Interface edits in an antibody Fv against uracil-DNA glycosylase

A loop glutamate, surrounded by residues from both antibody chains, marks the site on uracil-DNA glycosylase considered here. All structures and binding effects are computed with a model, not measured.

Target sequence, possibly a single domain: MECENLKKCPFYNDKMDIESGLGQLYKRRYCEGDKTQCARYKVFQTLGREFVPVDLYPNMHERAKKIIEQNK

Starting design: VH: QVQLVQSGAEVKKPGASVKVSCKAFGYIGKSYDLHWVRQAPGQGLEWVGWIDTPDRPDKYAQKFQGRVTMTRDTSISTAYMELSRLRSDDTAVYYCARQQYDDDSANIDVWGQGTMVTVSS VL: DIQMTQSPSSVSASVGDRVTIACRASQDVGSFLNWYQQRPGKAPQLLIYAASILASGVPSRFSGSGSGTDFTLTINSLQPEDFATYYCQQLLRIATTFGGGTKLEIK

This is the structural model for those sequences.
Amino acid sequence: MECENLKKCPFYNDKMDIESGLGQLYKRRYCEGDKTQCARYKVFQTLGREFVPVDLYPNMHERAKKIIEQNK
Amino acid sequence: QVQLVQSGAEVKKPGASVKVSCKAFGYIGKSYDLHWVRQAPGQGLEWVGWIDTPDRPDKYAQKFQGRVTMTRDTSISTAYMELSRLRSDDTAVYYCARQQYDDDSANIDVWGQGTMVTVSS
Amino acid sequence: DIQMTQSPSSVSASVGDRVTIACRASQDVGSFLNWYQQRPGKAPQLLIYAASILASGVPSRFSGSGSGTDFTLTINSLQPEDFATYYCQQLLRIATTFGGGTKLEIK
């Protein structure tokens, strides 16, 4: 299901440096596909916007788990 | 089943240009991402740049900006790298290499055999 | 650009030894770290991708681990054909960058 945070998401709006093919893949898979698997969305939903690092990419599942564990 | 075959060795003088070709045999897939990586004698791998999809600008390493052009002729499955204003420290083996995507990541799974470019007076 | 630092720059080892090679990224690259093997006079070959996944045909004595900034390539029970140079590479961001290489020599 499409992410509700797309208008302001720095990843979706190309503000985060990434290889272009990976960028398009993640937009399809996470932003426009299944938001619940997006690392950024998981941190946002659990802890709030201020806990989402500027360099957390949608595919960084392990890093998202660590952030959530460390800030419960 | 994919193979990349590069053009033969080149000897050039400083100030000249060189154009290396890279022909793909077999099914290259939907990926158009072809990297050029060079290796000076006894040295490590150095990324030169890559050719991306037709509607996005090619990306080159900063040190080659203004001296390198990468193109592709899909009708003959061949990519090219042209390096101009050659100097002696451009002496290296130049590899073309295909990028693929797997498990939410990217890697370079097929490499050409390399083209030795020697720049000497 | 993301700097990739490999250590050691060279290592001498014997057949049967266990060898560990380290790679450190200057910025978090998640698990998006590749390893390549280059035998003398040959093109590099993909060995490991996504930090820990063996490329097709790579023997199980090779393994990769790590995430974020610190990564390790391990060769268990070194074989004669493993004497080569090994490179790590991040391919999350362009420009993609390679480590300086680790030359593995027979003792």
């Amino acid at each position: 299901m499409e992410c509700e945070n797309l208008k302001k998401c720095p990843f979706y709006n190309d503000k985060m440096d990434i290889e272009s093919g990976l960028g398009q893949l993640y937009k399809r898979r996470y932003c426009e596909g299944d938001k619940t698997q997006c690392a950024r969305y998981k941190v946002f939903q659990t802890l709030g916007r201020e806990f989402v690092p500027v360099d957390l990419y949608p595919n960084m599942h392990e890093r998202a788990k660590k952030i959530i564990e460390q800030n419960k | 089943q994919v193979q990349l075959v590069q053009s033969g060795a080149e000897v050039k003088k400083p100030g000249a240009s060189v154009k290396v070709s890279c022909k793909a045999f077999g099914y290259i897939g939907k990926s158009y991402d072809l990297h050029w990586v060079r290796q000076a004698p006894g040295q490590g791998l150095e990324w030169v740049g890559w050719i991306d999809t037709p509607d996005r600008p090619d990306k080159y390493a900063q040190k080659f900006q203004g001296r390198v052009t990468m193109t592709r002729d899909t009708s003959i499955s061949t990519a090219y790298m042209e390096l101009s204003r050659l100097r002696s420290d451009d002496t290296a083996v130049y590899y073309c290499a295909r990028q693929q995507y797997d498990d939410d990541s990217a890697n370079i799974d097929v490499w050409g055999q390399g083209t030795m470019v020697t720049v000497s007076s | 650009d993301i700097q990739m630092t490999q250590s050691p720059s060279s290592v001498s080892a014997s057949v049967g030894d266990r060898v560990t090679i380290a790679c450190r990224a200057s910025q978090d690259v998640g698990s998006f770290l590749n390893w390549y093997q280059q035998r003398p006079g040959k093109a590099p070959q993909l060995l490991i991708y996504a930090a820990s996944i063996l490329a097709s045909g790579v023997p199980s004595r090779f393994s990769g681990s790590g995430s974020g900034t610190d990564f390790t390539l391990t060769i268990n029970s070194l074989q004669p054909e493993d004497f080569a140079t090994y490179y790590c590479q991040q391919l999350l961001r362009i420009a993609t960058t390679f480590g300086g290489g680790t030359k593995l020599e027979i003792k």

Numbering is sequential along each chain. Binder residues are prefixed VH or VL, and unprefixed residues belong to the target. Initially, Glu19 hydrogen-bonds with VH Gln99, VH Tyr101 and the backbone of VL Leu92, while VH Asp104 pairs with Arg29 and VL Asp28 with Arg63.

(1) VH D103G + VH S105T + VL I94S: predicted binding improves over the starting design. In CDR-L3, VL Ile94 rests on Glu19, whereas the serine hydrogen-bonds to Asp17 through backbone and side chain. Both edited CDR-H3 residues only graze the target. Elsewhere, VH Arg56 gains a salt bridge to Glu19 and contact with Gly21, and VH Asp104 reaches Asn59. The new polar bonds may explain the gain, although no edit is isolated. All three are carried forward.

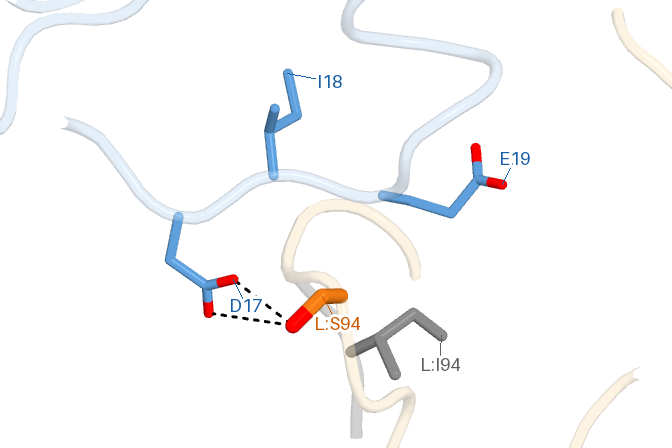
VL I94S, with the old side chain gray, the new one orange, and target Asp17, Ile18 and Glu19 blue. These views use one predicted model apiece and draw its polar contacts as dashes; some don't hold up in repeat predictions, and the text doesn't count them.

(2) Upon VH G103Q + VH A106L, the complex is predicted to form far less readily. Beforehand, VH Gly103 skims Leu25 and Arg29, and VH Ala106 lies against Leu22. The variant cannot be placed reliably, perhaps because CDR-H3 lacks room for the added bulk. Neither edit is kept.

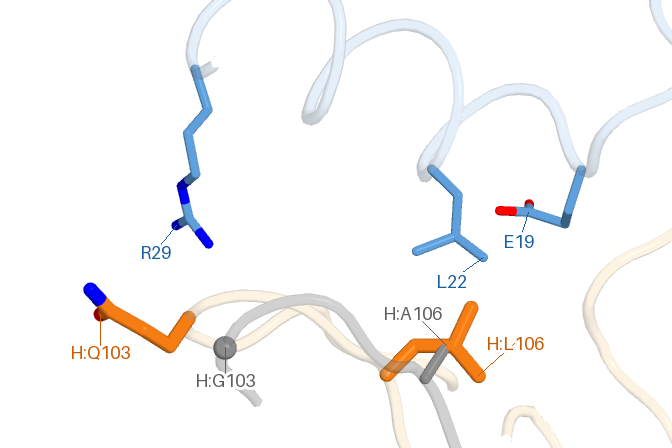
VH G103Q + VH A106L with target Glu19, Leu22 and Arg29.

(3) Following VH Q99E + VL L91M, the Fv is expected to bind much more weakly. VH Gln99 hydrogen-bonds to Glu19, while VL Leu91 makes only marginal contact. No dependable structure emerges, but replacing an amide with a carboxylate beside Glu19 plausibly turns attraction into repulsion. Both edits are dropped.

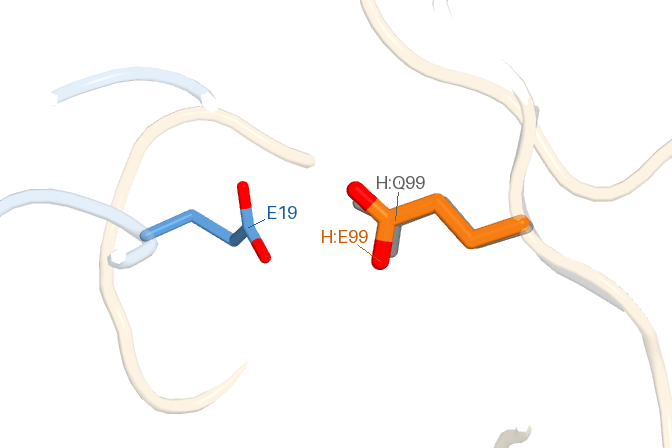
VH Q99E with target Glu19.

(4) VH D104S + VL R93K + VL S94R: modelled binding deteriorates versus the best design so far. VH Ser104 keeps the backbone hydrogen bond to Tyr26 but loses the aspartate's Arg29 salt bridge, Tyr30 hydrogen bond and surrounding packing. VL Lys93 packs as the arginine does, and VL Arg94 trades hydrogen bonds with Asp17 for a salt bridge. That new pairing apparently cannot offset the losses, and the variant is set aside.

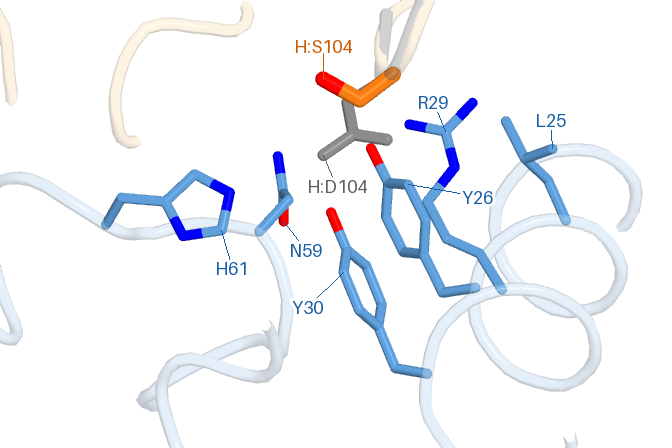
VH D104S with target Tyr26, Arg29, Tyr30 and Asn59.

(5) Upon VH R56H + VH D104S + VL L91P, the complex is computed to form less readily. VH Ser104 again retains only its backbone bond. In CDR-H2, histidine gives up the arginine's contacts with Glu19, Ser20 and Gly21, while VL position 91 remains peripheral. Lost charge pairing is a likely cost, and no edit is retained.

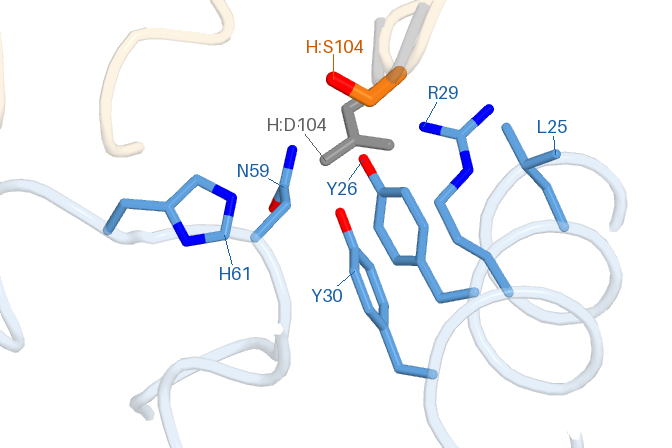
VH D104S in this variant, beside target Tyr26, Arg29 and Tyr30.

(6) Following VH Y101E + VL L92G, the Fv is predicted to bind far more weakly. VH Tyr101 bonds to Glu19 and covers Gly21 and Leu22, and VL Leu92 nestles against Ile18 and Tyr57. The new arrangement is uncertain, but the edits presumably strip away nonpolar packing while bringing like charge toward Glu19. Both are discarded.

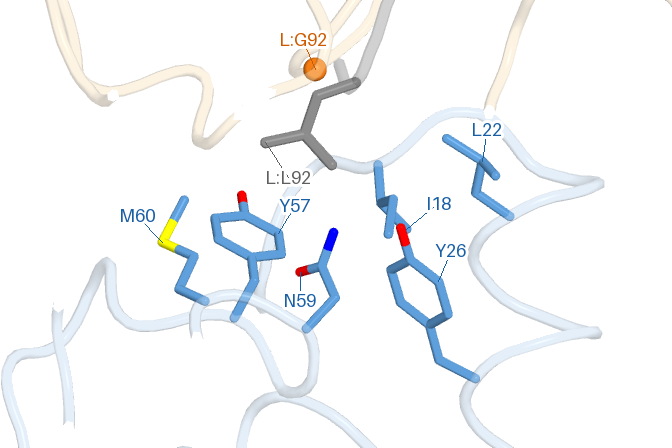
VL L92G laid onto the earlier design's pose, with target Ile18, Leu22 and Tyr57.

(7) VH R56S + VH Y101I: computed binding deteriorates sharply. Both original side chains make polar contacts with Glu19. The model finds no convincing placement, possibly because serine lacks the arginine's reach and charge and isoleucine has no hydroxyl. The best design so far stands.

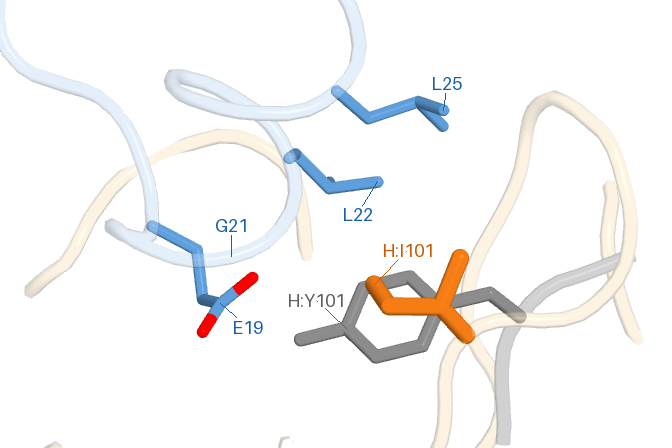
VH Y101I with target Glu19, Gly21, Leu22 and Leu25.

(8) Upon VL L92I + VL S94L, the complex is expected to form less readily. The β-branched VL Ile92 preserves the Glu19 backbone bond and Tyr57 contact but loses Ile18. VL Leu94 leans on Glu19 instead of bonding to Asp17, and the VH Arg56 salt bridge disappears. A nonpolar side chain may suit this acidic loop less well than serine. Neither edit is adopted.

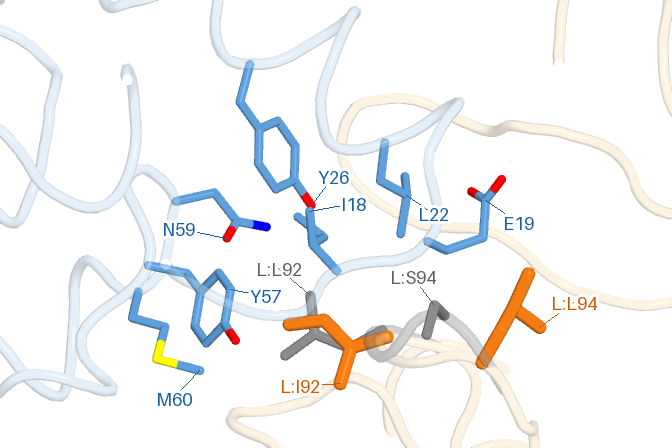
VL L92I + VL S94L with target Ile18, Glu19 and Tyr57.

(9) Following VH Y101K + VL F32Y, the Fv binds much more weakly in the model. The edits remove the ring over Gly21 and Leu22 and add a hydroxyl to the CDR-L1 ring that meets Asn59. The resulting contacts are unresolved, but a positive charge offered to Glu19 seems insufficient in this pairing. Both edits are dropped.

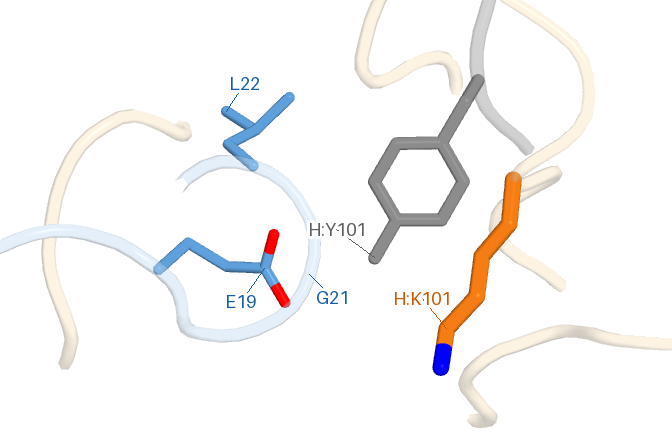
VH Y101K laid onto the earlier design's pose, with target Glu19, Gly21 and Leu22.

(10) VH A106V + VL V29I: predicted binding deteriorates versus the best design so far. VH position 106 still sits against Leu22, and VL position 29 still brushes Met60. VL Phe32 gains contact with Leu22 as VH Arg56 loses Gly21. These shifts do not clearly explain the decline, and the edits are not kept.

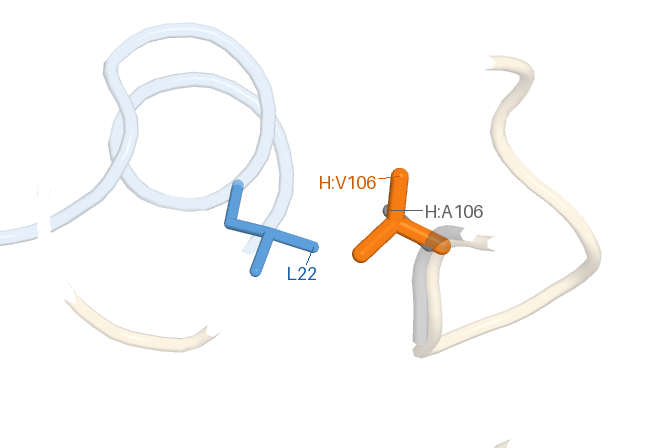
VH A106V with target Leu22.

(11) Upon VH R56G + VH Y101L, the modelled complex forms less readily. Both positions lose their bonds to Glu19: glycine makes no lasting contact, and leucine merely skims Gly21, Leu22 and Leu25. New contacts elsewhere, including a hydrogen bond from VH Asp52 to Gln24, appear not to compensate. The variant is set aside.

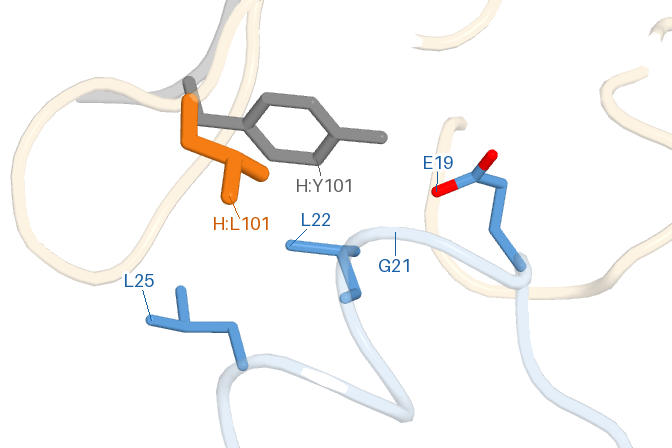
VH Y101L with target Glu19, Gly21, Leu22 and Leu25.

(12) Following VL G30R + VL F32I, the Fv is expected to bind far more weakly. Before the edits, VL Gly30 grazes Met60 and VL Phe32 rests on Asn59. With no trustworthy structure afterwards, crowding by the arginine or a poor fit of the isoleucine remains conjecture. Neither is retained.

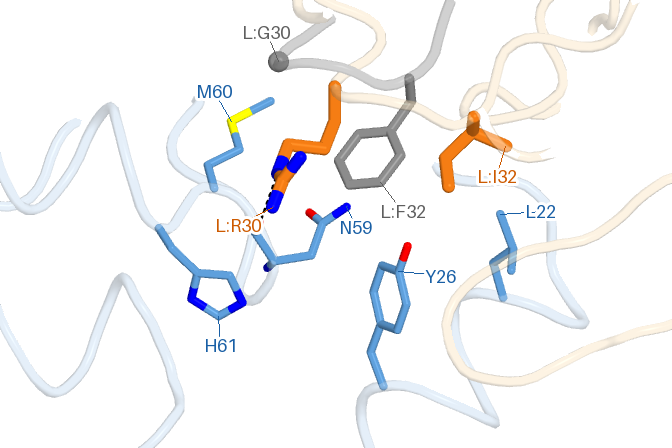
VL G30R + VL F32I with target Leu22, Asn59 and Met60.

(13) VH Y101M + VL S94G: modelled binding deteriorates greatly. The edits remove the hydroxyls that bond to Glu19 and Asp17, respectively. This may loosen both chains' hold on the acidic loop, although the new geometry is undetermined. The best design so far is unchanged.

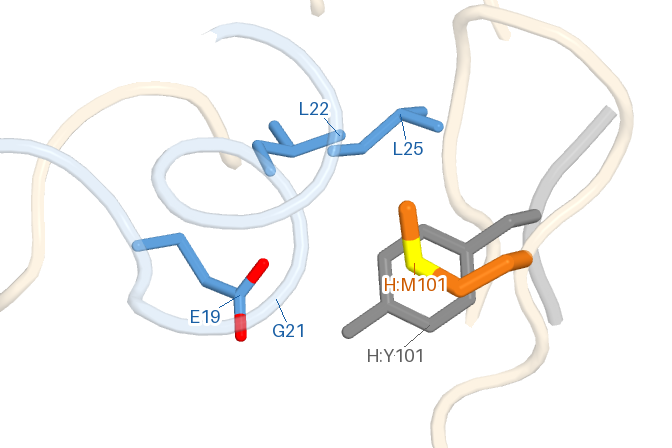
VH Y101M with target Glu19, Gly21, Leu22 and Leu25.

(14) Upon VH D52N + VL R93M, the complex is predicted to form more readily. VH Asp52 has no stable contact at this stage, whereas asparagine hydrogen-bonds to Ser20. VL Met93 preserves the arginine's packing against Asp17 and Tyr57, suggesting that this contact needs a long side chain more than a charge. The gain comes despite loss of the salt bridge between VH Arg56 and Glu19. Either edit may be responsible, and both are carried forward.

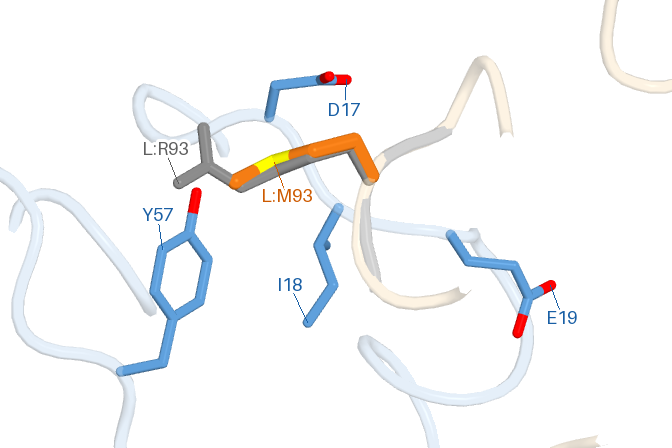
VL R93M with target Asp17, Ile18, Glu19 and Tyr57.

(15) Following VL F32V + VL L33F, the Fv is computed to bind more strongly. VL position 32 exchanges contact with polar Asn59 for contact with Leu22, plausibly a better hydrophobic match. VL position 33 has no persistent target contact before or after, so any contribution is probably indirect, through the shape of CDR-L1. The pair is carried forward.

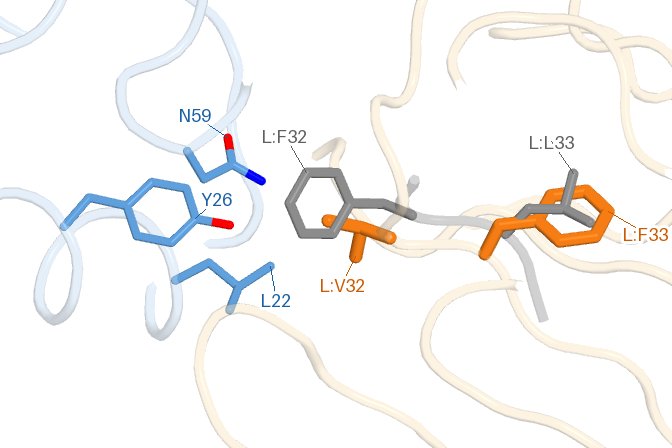
VL F32V + VL L33F with target Leu22, Tyr26 and Asn59.

(16) VH Y101L + VL S94G: predicted binding deteriorates versus the best design so far. Leucine still covers Gly21 and Leu22 but loses the tyrosine's hydrogen bond and packing with Glu19. Glycine holds Asp17 through the backbone alone. The missing hydroxyl bonds are a likely cause, and neither edit is kept.

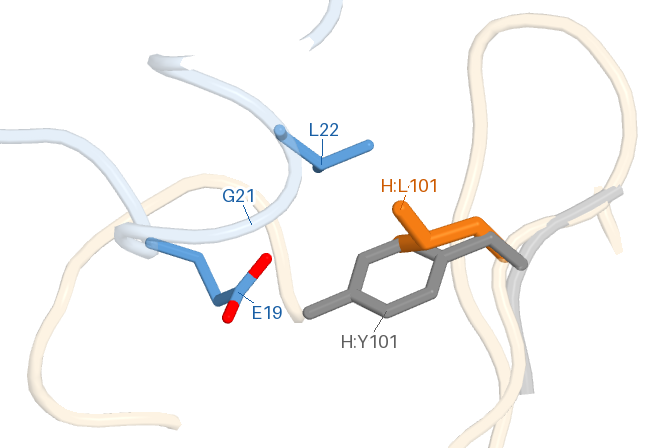
VH Y101L with target Glu19, Gly21 and Leu22.

The best design overall is variant 15, which is predicted to bind far better than the start and has a confidently modelled interface. It carries VH D52N + VH D103G + VH S105T + VL F32V + VL L33F + VL R93M + VL I94S.

Final design: VH: QVQLVQSGAEVKKPGASVKVSCKAFGYIGKSYDLHWVRQAPGQGLEWVGWINTPDRPDKYAQKFQGRVTMTRDTSISTAYMELSRLRSDDTAVYYCARQQYDGDTANIDVWGQGTMVTVSS VL: DIQMTQSPSSVSASVGDRVTIACRASQDVGSVFNWYQQRPGKAPQLLIYAASILASGVPSRFSGSGSGTDFTLTINSLQPEDFATYYCQQLLMSATTFGGGTKLEIK

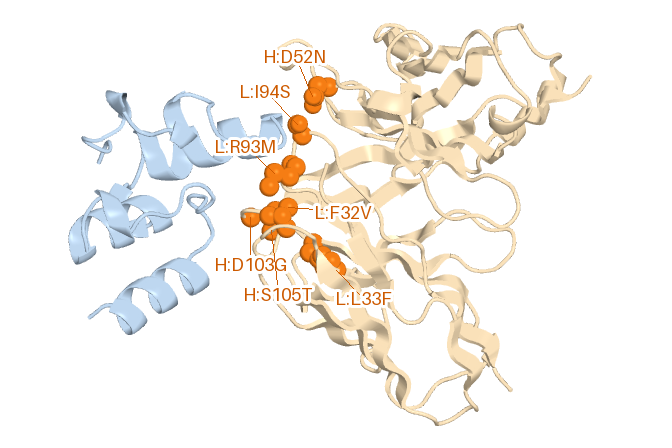
The final complex, with the target pale blue, the binder pale orange and side chains that differ from the start as orange spheres.

The predictions favor a binder that meets the target's acidic loop with neutral hydrogen-bonding side chains: VH Gln99 and VH Tyr101 at Glu19, VH Asn52 at Ser20, and VL Ser94 at Asp17. Around these they favor packing by largely nonpolar residues, with VH Trp50 on Glu19, VL Leu92 on Ile18 and Tyr57, VL Met93 on Asp17 and Tyr57, and VL Val32, accompanied by VL Phe33, on Leu22. Carboxylates suit the target's arginines, with VH Asp104 at Arg29 and Tyr30 and VL Asp28 at Arg63, while the long VH Arg56 reaches across Ser20 and Gly21 to Gln24.

Because the edits come in groups, preferences at single positions remain inferences. With that limit, the predictions argue against replacing VH Tyr101, exchanging VH Asp104 for serine, placing glutamate beside Glu19, enlarging VH Ala106, or removing the hydroxyl of VL Ser94.